Target, sulfurtransferase complex subunit TusD from Thalassotalea: MKTIAVMITSSPLSNLTATSIALVEQLAARYDTEVIGVFFYQEGALNASASTAIPADEYQTIKQWQTLHQAHSIPLHLCITAAEKRGLSDDWQDSTNILPEFTVSGLGEFVSLYSAADQVIQL

Starting antibody Fv: VH: EVQLVESGGGLVQPGGSLRLSCAASGFEIEIYDMNWVRQAPGKGLEWVSYINPFDIKTYYADSVKGRFTISRDNAKNSLYLQMNSLRAEDTAVYYCARLPSAGFISLSDELDHYWGQGTLVTVSS VL: DIVMTQSPLSLPVTPGEPASISCRSSQSLLDILGLNALDWYLQKPGQSPQLLIYLASNRASGVPDRFSGSGSGTDFTLKISRVEAEDVGVYYCMQSLDLITFGQGTRLEIK

Modelled complex:
């Protein structure tokens, strides 16, 4: 069993993110690999936004991340500093603009994922 | 436009020290494996060292382990190689490079292969 | 460490003729994605290395189609279908599966 951590730096509107989602799904489905977490950094933080409206005739990136989390129990880690720089917060009033499938995490969680994984894939 | 520009090479005596710098532009070095590769005059390419994203781990060729230290300053977007206890065998052109490595698989449309122009280090009495 | 062995080390070629360079690794270069972590570089005289082929068989942007890469696992080949004068230099294979290792280099010269 190989453990894999994934770092996403592409926005939900990038063609690379659609490819990345397909790859994570394939790795999660294999008997010999486990995706132990996905870390969203830089522009990748926008994948966690509840405010993103993707037109119905385009690839539904946000929904695909939610489905992967639910189907495979893959932790989705949102970098707190990257999120704040992009207007995402979970500590304002009684609401948040961060999707519930994402866990707000610091750089220390990425270091933990990197150290625990047999391989890291940056997408 | 991605650019890597090395500096800090020069003439140094055996046993001496030298610090190489590499200024990066067009990308944030913090999230990439960054490398030093050297080439002795008339010889082939020899990988020297790389550093993981967020400085998680550093790796060294056996020939330089314990004498060389790779580091970066993310605020300056710059990579460094501290070279101590230099030997005549360390004489080479030193390249800064962004290369794929074991901890990094890229699916980007951009190629993950960028090299600087090199800086010459001469270790001689 | 993964050892990379190139052959030949010296390759004199008549212009217009084909050339072939072999690279063998001490262990498989297939990664978790099923991709070969093997790249080919050309270093022309006085220049930094230039990427020719990445992931064993993909031509880099701007590389003429007379260059092709093939192979998988431990055995890889770079072919030049018709050598031109501008192809002179040293060719290196590089593995990036476990640390980074270069082959010894193949010096291509015009006869």
């Amino acid at each position: 069993m190989k453990t894999i951590a994934v770092m996403i730096t592409s926005s939900p509107l990038s063609n690379l993110t659609a490819t990345s989602i397909a790859l994570v799904e394939q790795l999660a489905a294999r008997y010999d690999t486990e995706v132990i977490g996905v870390f969203f950094y830089q522009e990748g933080a926008l994948n966690a936004s509840a405010s993103t409206a993707i037109p119905a005739d385009e690839y539904q990136t946000i929904k695909q991340w939610q489905t992967l989390h639910q189907a495979h129990s893959i932790p989705l880690h949102l970098c707190i500093t990257a999120a704040e720089k992009r207007g995402l917060s979970d500590d304002w009033q009684d609401s948040t603009n961060i999707l519930p499938e994402f866990t707000v995490s610091g750089l220390g969680e990425f270091v933990s994922l990197y150290s625990a994984a047999d391989q890291v894939i940056q997408l | 436009e991605v650019q890597l520009v090395e500096s800090g090479g020069g003439l140094v005596q055996p046993g001496g020290s030298l610090r190489l710098s590499c200024a990066a532009s067009g990308f944030e070095i913090e999230i990439y494996d960054m490398n030093w590769v050297r080439q002795a005059p008339g010889k082939g390419l020899e990988w020297v060292s790389y550093i993981n994203p967020f400085d998680i781990k550093t790796y060294y060729a056996d020939s330089v382990k314990g004498r060389f230290t790779i580091s970066r300053d993310n605020a300056k977007n710059s990579l460094y190689l501290q070279m101590n206890s230099l030997r005549a065998e360390d004489t080479a052109v030193y390249y800064c490079a962004r290369l794929p490595s074991a901890g990094f698989i890229s699916l980007s449309d951009e190629l993950d292969h960028y090299w600087g122009q090199g800086t010459l280090v001469t270790v001689s009495s | 460490d993964i050892v990379m062995t190139q052959s030949p080390l010296s390759l004199p070629v008549t212009p217009g003729e084909p050339a072939s360079i072999s690279c063998r690794s001490s262990q498989s270069l297939l990664d978790i994605l099923g991709l070969n972590a093997l790249d080919w570089y050309l270093q022309k005289p006085g220049q930094s290395p230039q990427l020719l082929i990445y992931l064993a068989s993909n031509r880099a942007s701007g590389v003429p189609d007379r260059f092709s890469g093939s192979g998988s696992g431990t055995d890889f080949t770079l072919k030049i279908s018709r050598v031109e004068a501008e192809d002179v230099g040293v060719y290196y294979c590089m593995q990036s599966l476990d640390l980074i290792t270069f082959g010894q280099g193949t010096r291509l010269e015009i006869k």

The site on TusD includes a strand running from Gln119 to Leu123, a largely hydrophobic patch formed by Met7, Tyr41, Leu107, Phe110 and Tyr114, and a helix bearing Leu16 and Leu23. Residues are numbered sequentially along each chain, not by an antibody scheme. All structures and effects of mutations here are inferred from computation, not measured.

## Mutant 1

Are heavy-chain Pro53 to Leu and Leu107 to Ile, with light-chain Asp31 to Asn, tolerated without loss of affinity? Yes, predicted affinity even improves, and this mutant replaces the starting design as the reference.

Heavy-chain Leu53 rests against target Phe110 and Tyr114, where proline had no stable contact. Heavy-chain Ile107 keeps target Leu123 and adds Thr19 and Leu23, while light-chain position 31 stays unengaged. Extra hydrophobic burial probably helps, though no single mutation can be credited.

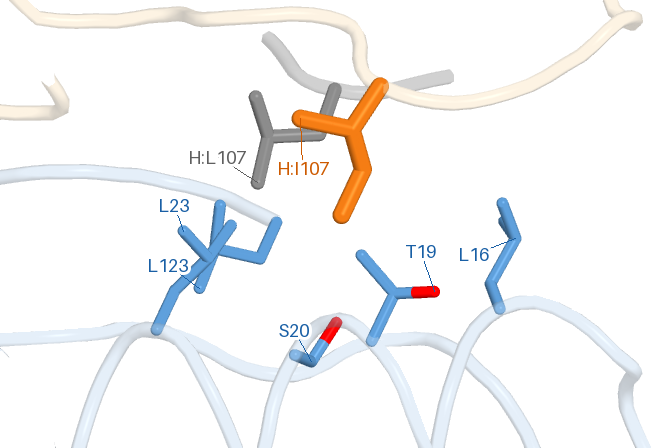
Heavy-chain Leu107 to Ile, old side chain gray and new orange, with target Thr19, Leu23 and Leu123 in blue. Dashes in these pictures mark polar contacts in a single prediction; the text goes by what most predictions agree on, which may be fewer bonds.

## Mutant 2

What is the expected affinity change for heavy-chain Ala102 to His? A decrease.

The alanine's backbone hydrogen-bonds to target Gln119, whereas histidine holds no lasting contact. The ring may be too bulky to let the loop approach.

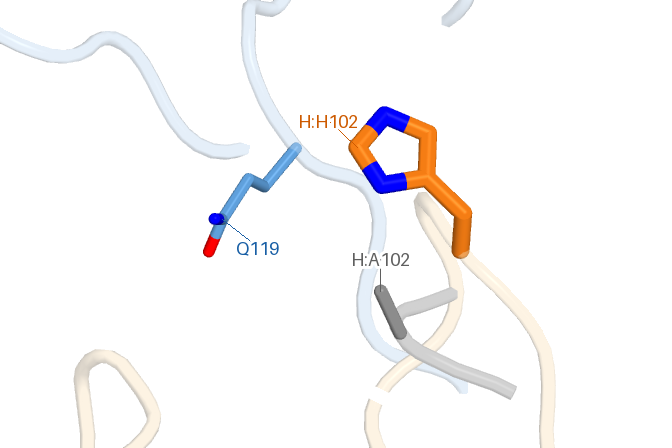
Heavy-chain Ala102 to His beside target Gln119.

## Mutant 3

Suppose heavy-chain Gly103 to Leu, Ile107 to His and Ser108 to Asn are swapped in. Is that an upgrade? No, a large downgrade is predicted.

Heavy-chain Leu103 preserves the backbone bond to target Gln122. However, heavy-chain His107 gives up target Thr19, Leu23 and Leu123, and heavy-chain Asn108 leaves target Leu16. A polar ring plausibly suits this leucine-rich surface poorly.

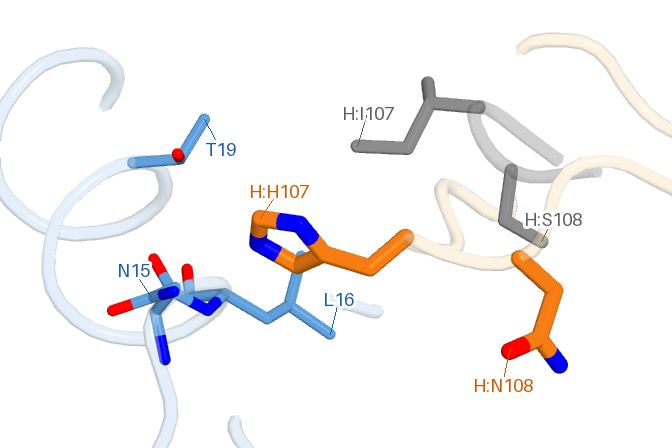
Heavy-chain Ile107 to His and Ser108 to Asn near target Leu16 and Thr19, with the old binder overlaid on the new pose.

## Mutant 4

How do heavy-chain Glu30 to Gly and Gly103 to Asp, with light-chain Ile32 to Ala, affect the favorability of binding? It is predicted to go down.

Heavy-chain position 30 loses only a glancing contact, and Asp103 of that chain trades a backbone bond with target Gln122 for hydrogen bonding and packing with target Tyr114. Light-chain Ala32 meets target Gln119 but loses Lys2, Ile4, Arg30 and Ile121, which may be the greater cost.

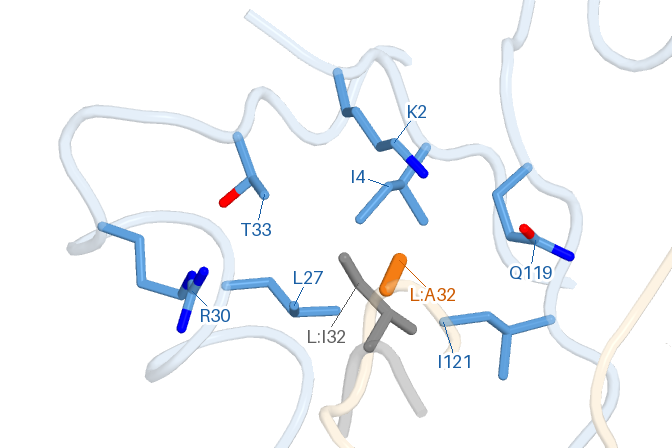
Light-chain Ile32 to Ala among target Lys2, Ile4, Arg30, Gln119 and Ile121.

## Mutant 5

Does heavy-chain Ala102 to Met raise binding? No, it lowers predicted binding.

The backbone bond to target Gln119 disappears again, and methionine only grazes target Val120. Together with the histidine result, this suggests that the position needs a small residue.

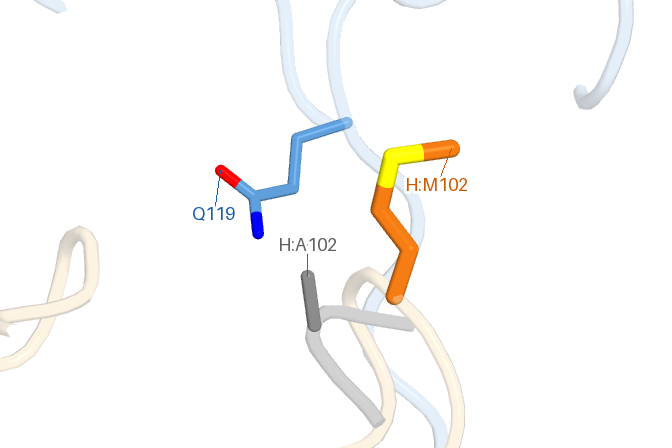
Heavy-chain Ala102 to Met beside target Gln119.

## Mutant 6

What do heavy-chain Ile31 to Trp, Asn52 to Val, Phe104 to Leu and Ser108 to Asn do to binding? They impair it in the prediction.

Tryptophan exchanges target Met7 and Gln42 for Phe39 and Cys79, and leucine adds target Met7 and Val120. Valine cannot keep the side-chain hydrogen bond to target Tyr114, and the new asparagine loses target Leu16. These mixed changes single out no cause.

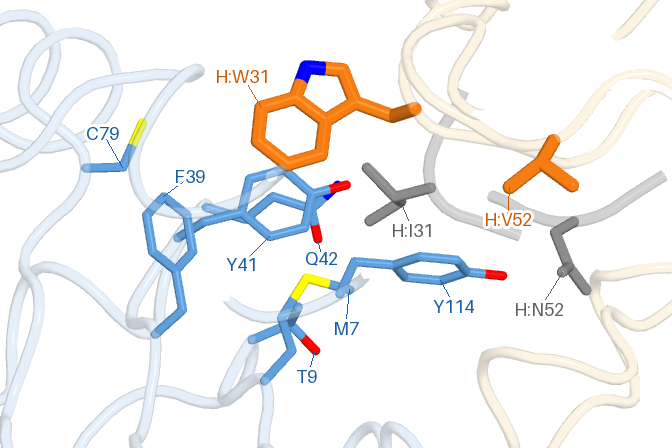
Heavy-chain Ile31 to Trp and Asn52 to Val with target Phe39, Tyr41, Cys79 and Tyr114.

## Mutant 7

Are heavy-chain Gly103 to Lys and Leu111 to Pro tolerated? Yes, modelled affinity improves, making this the new reference.

Glycine offered only a backbone bond to target Gln122. Lysine lies along target Tyr114, Asp118 and Val120 and hydrogen-bonds to the backbones of Tyr114 and Ala117, while its own backbone bonds to target Gln119 and Val120. Its amine probably suits the carbonyls exposed near the helix end. Heavy-chain position 111 has no steady contact either way, though proline could shape the loop.

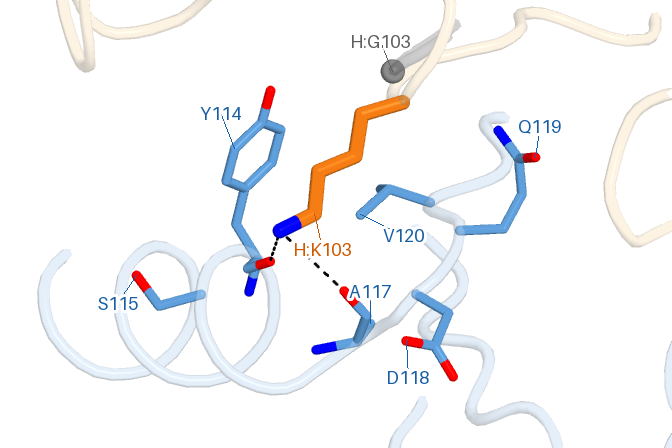
Heavy-chain Gly103 to Lys with target Tyr114, Ala117 and Val120, with the old binder overlaid on the new pose.

## Mutant 8

What affinity change is expected from heavy-chain Tyr32 to Arg, Phe54 to Tyr, Phe104 to Pro and Ser106 to Ile? An increase, so all four enter the reference.

The contacts do not explain it. Heavy-chain positions 32 and 106 lose hydrogen bonds to target Gln122, the new tyrosine loses target Met7 and Tyr41, and proline keeps target Val120 and Gln122 but not Met7. Proline might stiffen the loop helpfully.

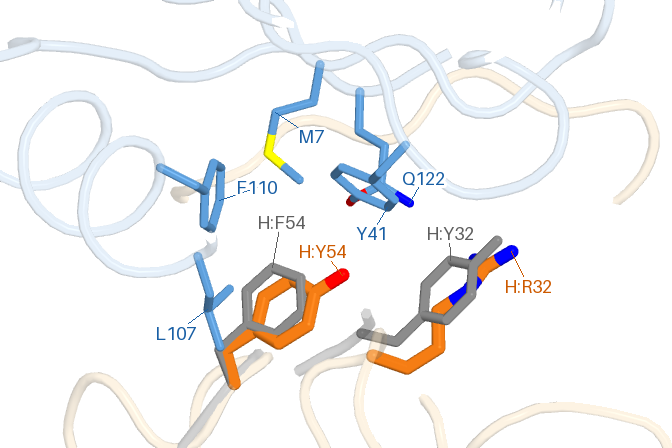
Heavy-chain Phe54 to Tyr and Tyr32 to Arg with target Met7, Tyr41, Phe110 and Gln122.

## Mutant 9

Would heavy-chain Lys103 to Leu, Ile105 to Leu and Ile107 to Met, with light-chain Ile32 to Asp, be an upgrade? No, predicted binding falls sharply.

The antibody adopts a different pose. Light-chain Asp32 forms salt bridges with target Lys85 and Arg86, but the lysine's hydrogen bonds vanish, as does the backbone pairing of heavy-chain positions 105 and 107 with the target strand. The new charge pairs apparently cannot compensate.

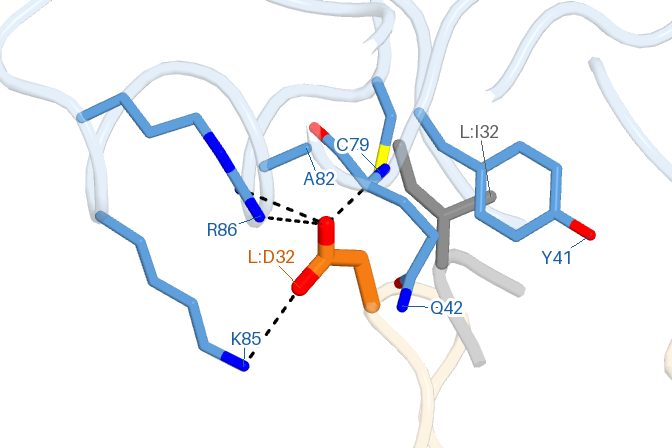
Light-chain Ile32 to Asp near target Gln42, Lys85 and Arg86, with the old binder overlaid on the new pose.

## Mutant 10

How does the favorability of binding respond to heavy-chain Tyr54 to Ser, Ile105 to Ser, Ile107 to Leu and Asp109 to Gly? It is computed to drop steeply.

No reliable pose emerges, so the new contacts are unknown. The serines remove bulk that covered target Leu107, Phe110 and Gln119, a possible cause.

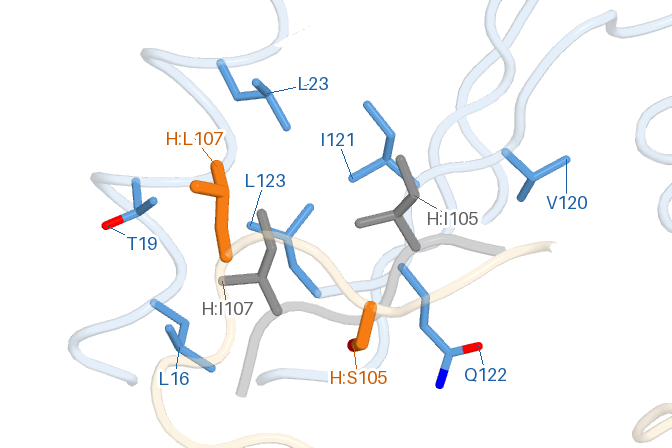
Heavy-chain Ile107 to Leu and Ile105 to Ser, overlaid on the earlier pose, beside target Val120 through Leu123.

## Mutant 11

Does heavy-chain Tyr54 to Phe raise binding? It does in the prediction, and this reversion becomes the reference.

Phenylalanine keeps target Leu107 and Phe110 and regains Met7 and Tyr41. This hydrophobic patch seems to prefer a ring with no hydroxyl to bury. Mutant 8 therefore probably improves despite its tyrosine.

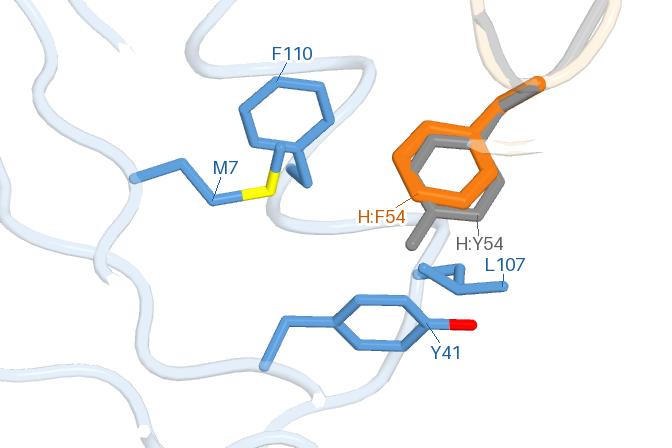
Heavy-chain Tyr54 to Phe among target Met7, Tyr41, Leu107 and Phe110.

## Mutant 12

What do heavy-chain Phe54 to Tyr and light-chain Leu33 to Phe do to binding? They are predicted to impair it severely.

The tyrosine loses target Tyr41. Light-chain Phe33 still touches target Ile121, but light-chain Ile32 loses target Ile4 and heavy-chain Pro104 loses target Gln122. The larger light-chain residue may displace its neighbors, adding to the tyrosine's cost.

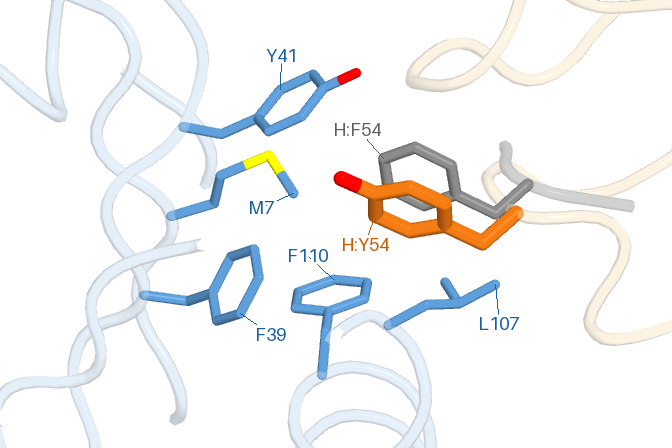
Heavy-chain Phe54 to Tyr among target Met7, Tyr41, Leu107 and Phe110.

## Mutant 13

Are heavy-chain Asn52 to Gln and Lys103 to Phe tolerated? No, much of the predicted affinity is lost.

Glutamine gains a hydrogen bond to target Tyr114. Phenylalanine, however, settles against target Gln119 and Ile121, with no amine for the backbones of target Tyr114 and Ala117. That loss likely outweighs the gain.

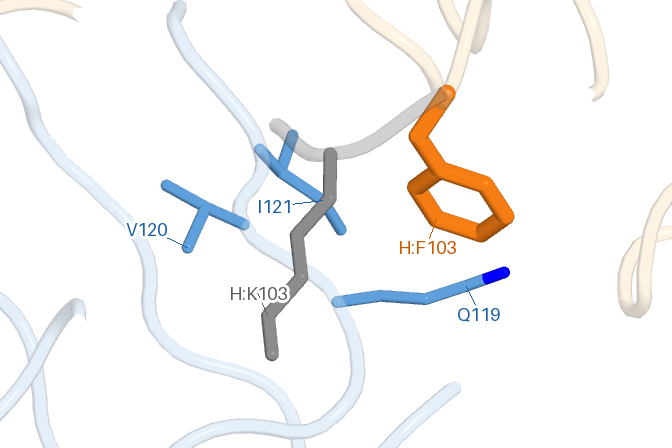
Heavy-chain Lys103 to Phe near target Gln119, Val120 and Ile121, with the old binder overlaid on the new pose.

## Mutant 14

What affinity change is expected from heavy-chain Glu28 to Gln, Ile56 to Phe and Asp109 to Ser, with light-chain Ile32 to Val? A large decrease.

In the reference, these heavy-chain residues engage target Gln42, Val111, Tyr114 and Leu16, and the light-chain isoleucine nestles among target Lys2, Ile4, Thr33 and Gln119. The mutant cannot be placed with confidence, so the cause stays unresolved.

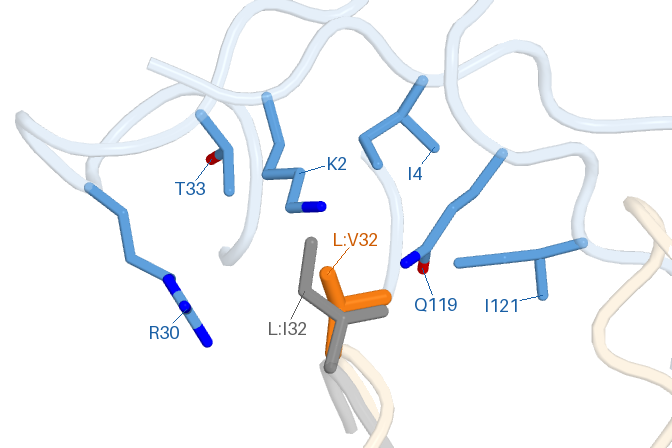
Light-chain Ile32 to Val with target Lys2, Ile4, Thr33 and Gln119.

## Mutant 15

Suppose light-chain Leu33 to Gln is made alone. Is that an upgrade? No, it is a major predicted downgrade.

Leucine sits against target Ile121, whereas glutamine merely brushes target Gln119. Packing by other residues on target Ile4, Leu16 and Gln122 also goes, suggesting that this hydrophobic contact helps seat both chains.

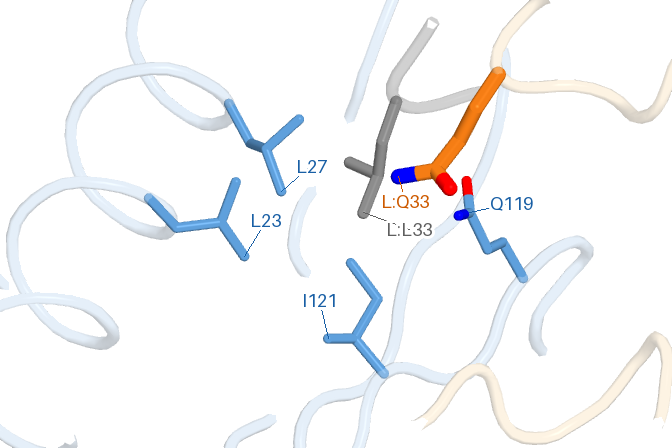
Light-chain Leu33 to Gln near target Leu23, Leu27, Gln119 and Ile121.

## Mutant 16

How do heavy-chain Glu28 to Asp, Lys103 to Phe and Ile106 to Ser affect the favorability of binding? It goes far down in the prediction.

The pose is too uncertain to read. Losing the lysine's hydrogen bonds may matter again, but so may a shorter reach toward target Gln42 or less packing against target Gln122.

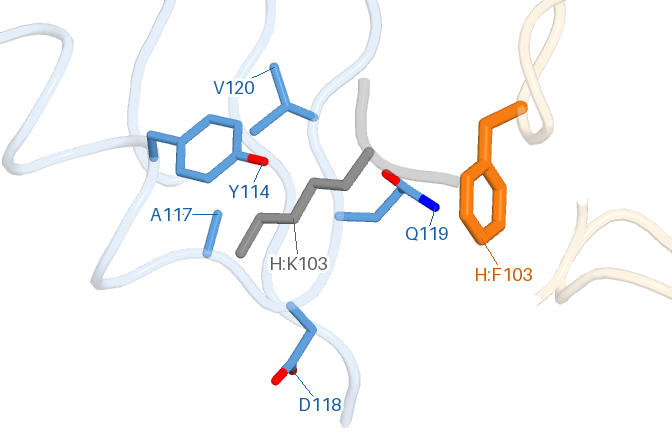
Heavy-chain Lys103 to Phe, overlaid on the earlier pose, near target Tyr114, Ala117 and Val120.

## What TusD wants from a binder

The best design, predicted to bind far better than the start, is mutant 11: VH: EVQLVESGGGLVQPGGSLRLSCAASGFEIEIRDMNWVRQAPGKGLEWVSYINLFDIKTYYADSVKGRFTISRDNAKNSLYLQMNSLRAEDTAVYYCARLPSAKPIIISDEPDHYWGQGTLVTVSS VL: DIVMTQSPLSLPVTPGEPASISCRSSQSLLNILGLNALDWYLQKPGQSPQLLIYLASNRASGVPDRFSGSGSGTDFTLKISRVEAEDVGVYYCMQSLDLITFGQGTRLEIK

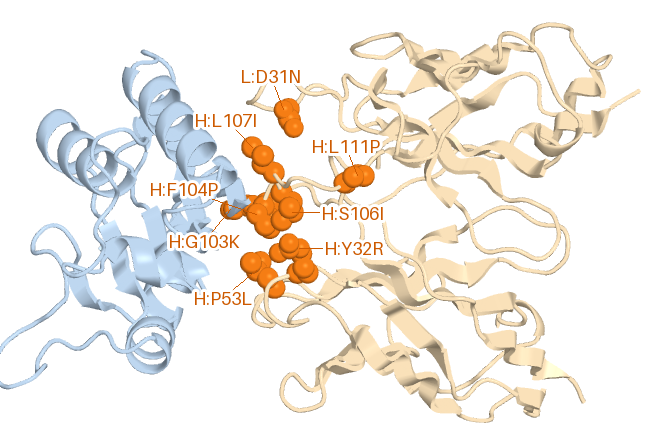
The final complex, with the target pale blue, the binder pale orange and side chains changed from the start as orange spheres.

The predictions favor a heavy-chain loop whose Ile105 and Ile107 pair backbone to backbone with the target strand at Val120 and Gln122 while packing along it. They also favor a small heavy-chain residue at 102 and, judging from combined mutations, lysine at 103 to reach the backbones of target Tyr114 and Ala117.

Hydrophobic side chains flank this loop. Heavy-chain Leu53, Phe54 and Ile56 cover the patch around target Phe110 and Tyr114, while light-chain Ile32 and Leu33 cover target Ile4 and Ile121.

Single mutations argue against bulk at heavy-chain 102, tyrosine at heavy-chain 54 and polar glutamine at light-chain 33. Combined mutations also caution, less directly, against replacing heavy-chain Lys103, Ile105 or Ile107, or light-chain Ile32.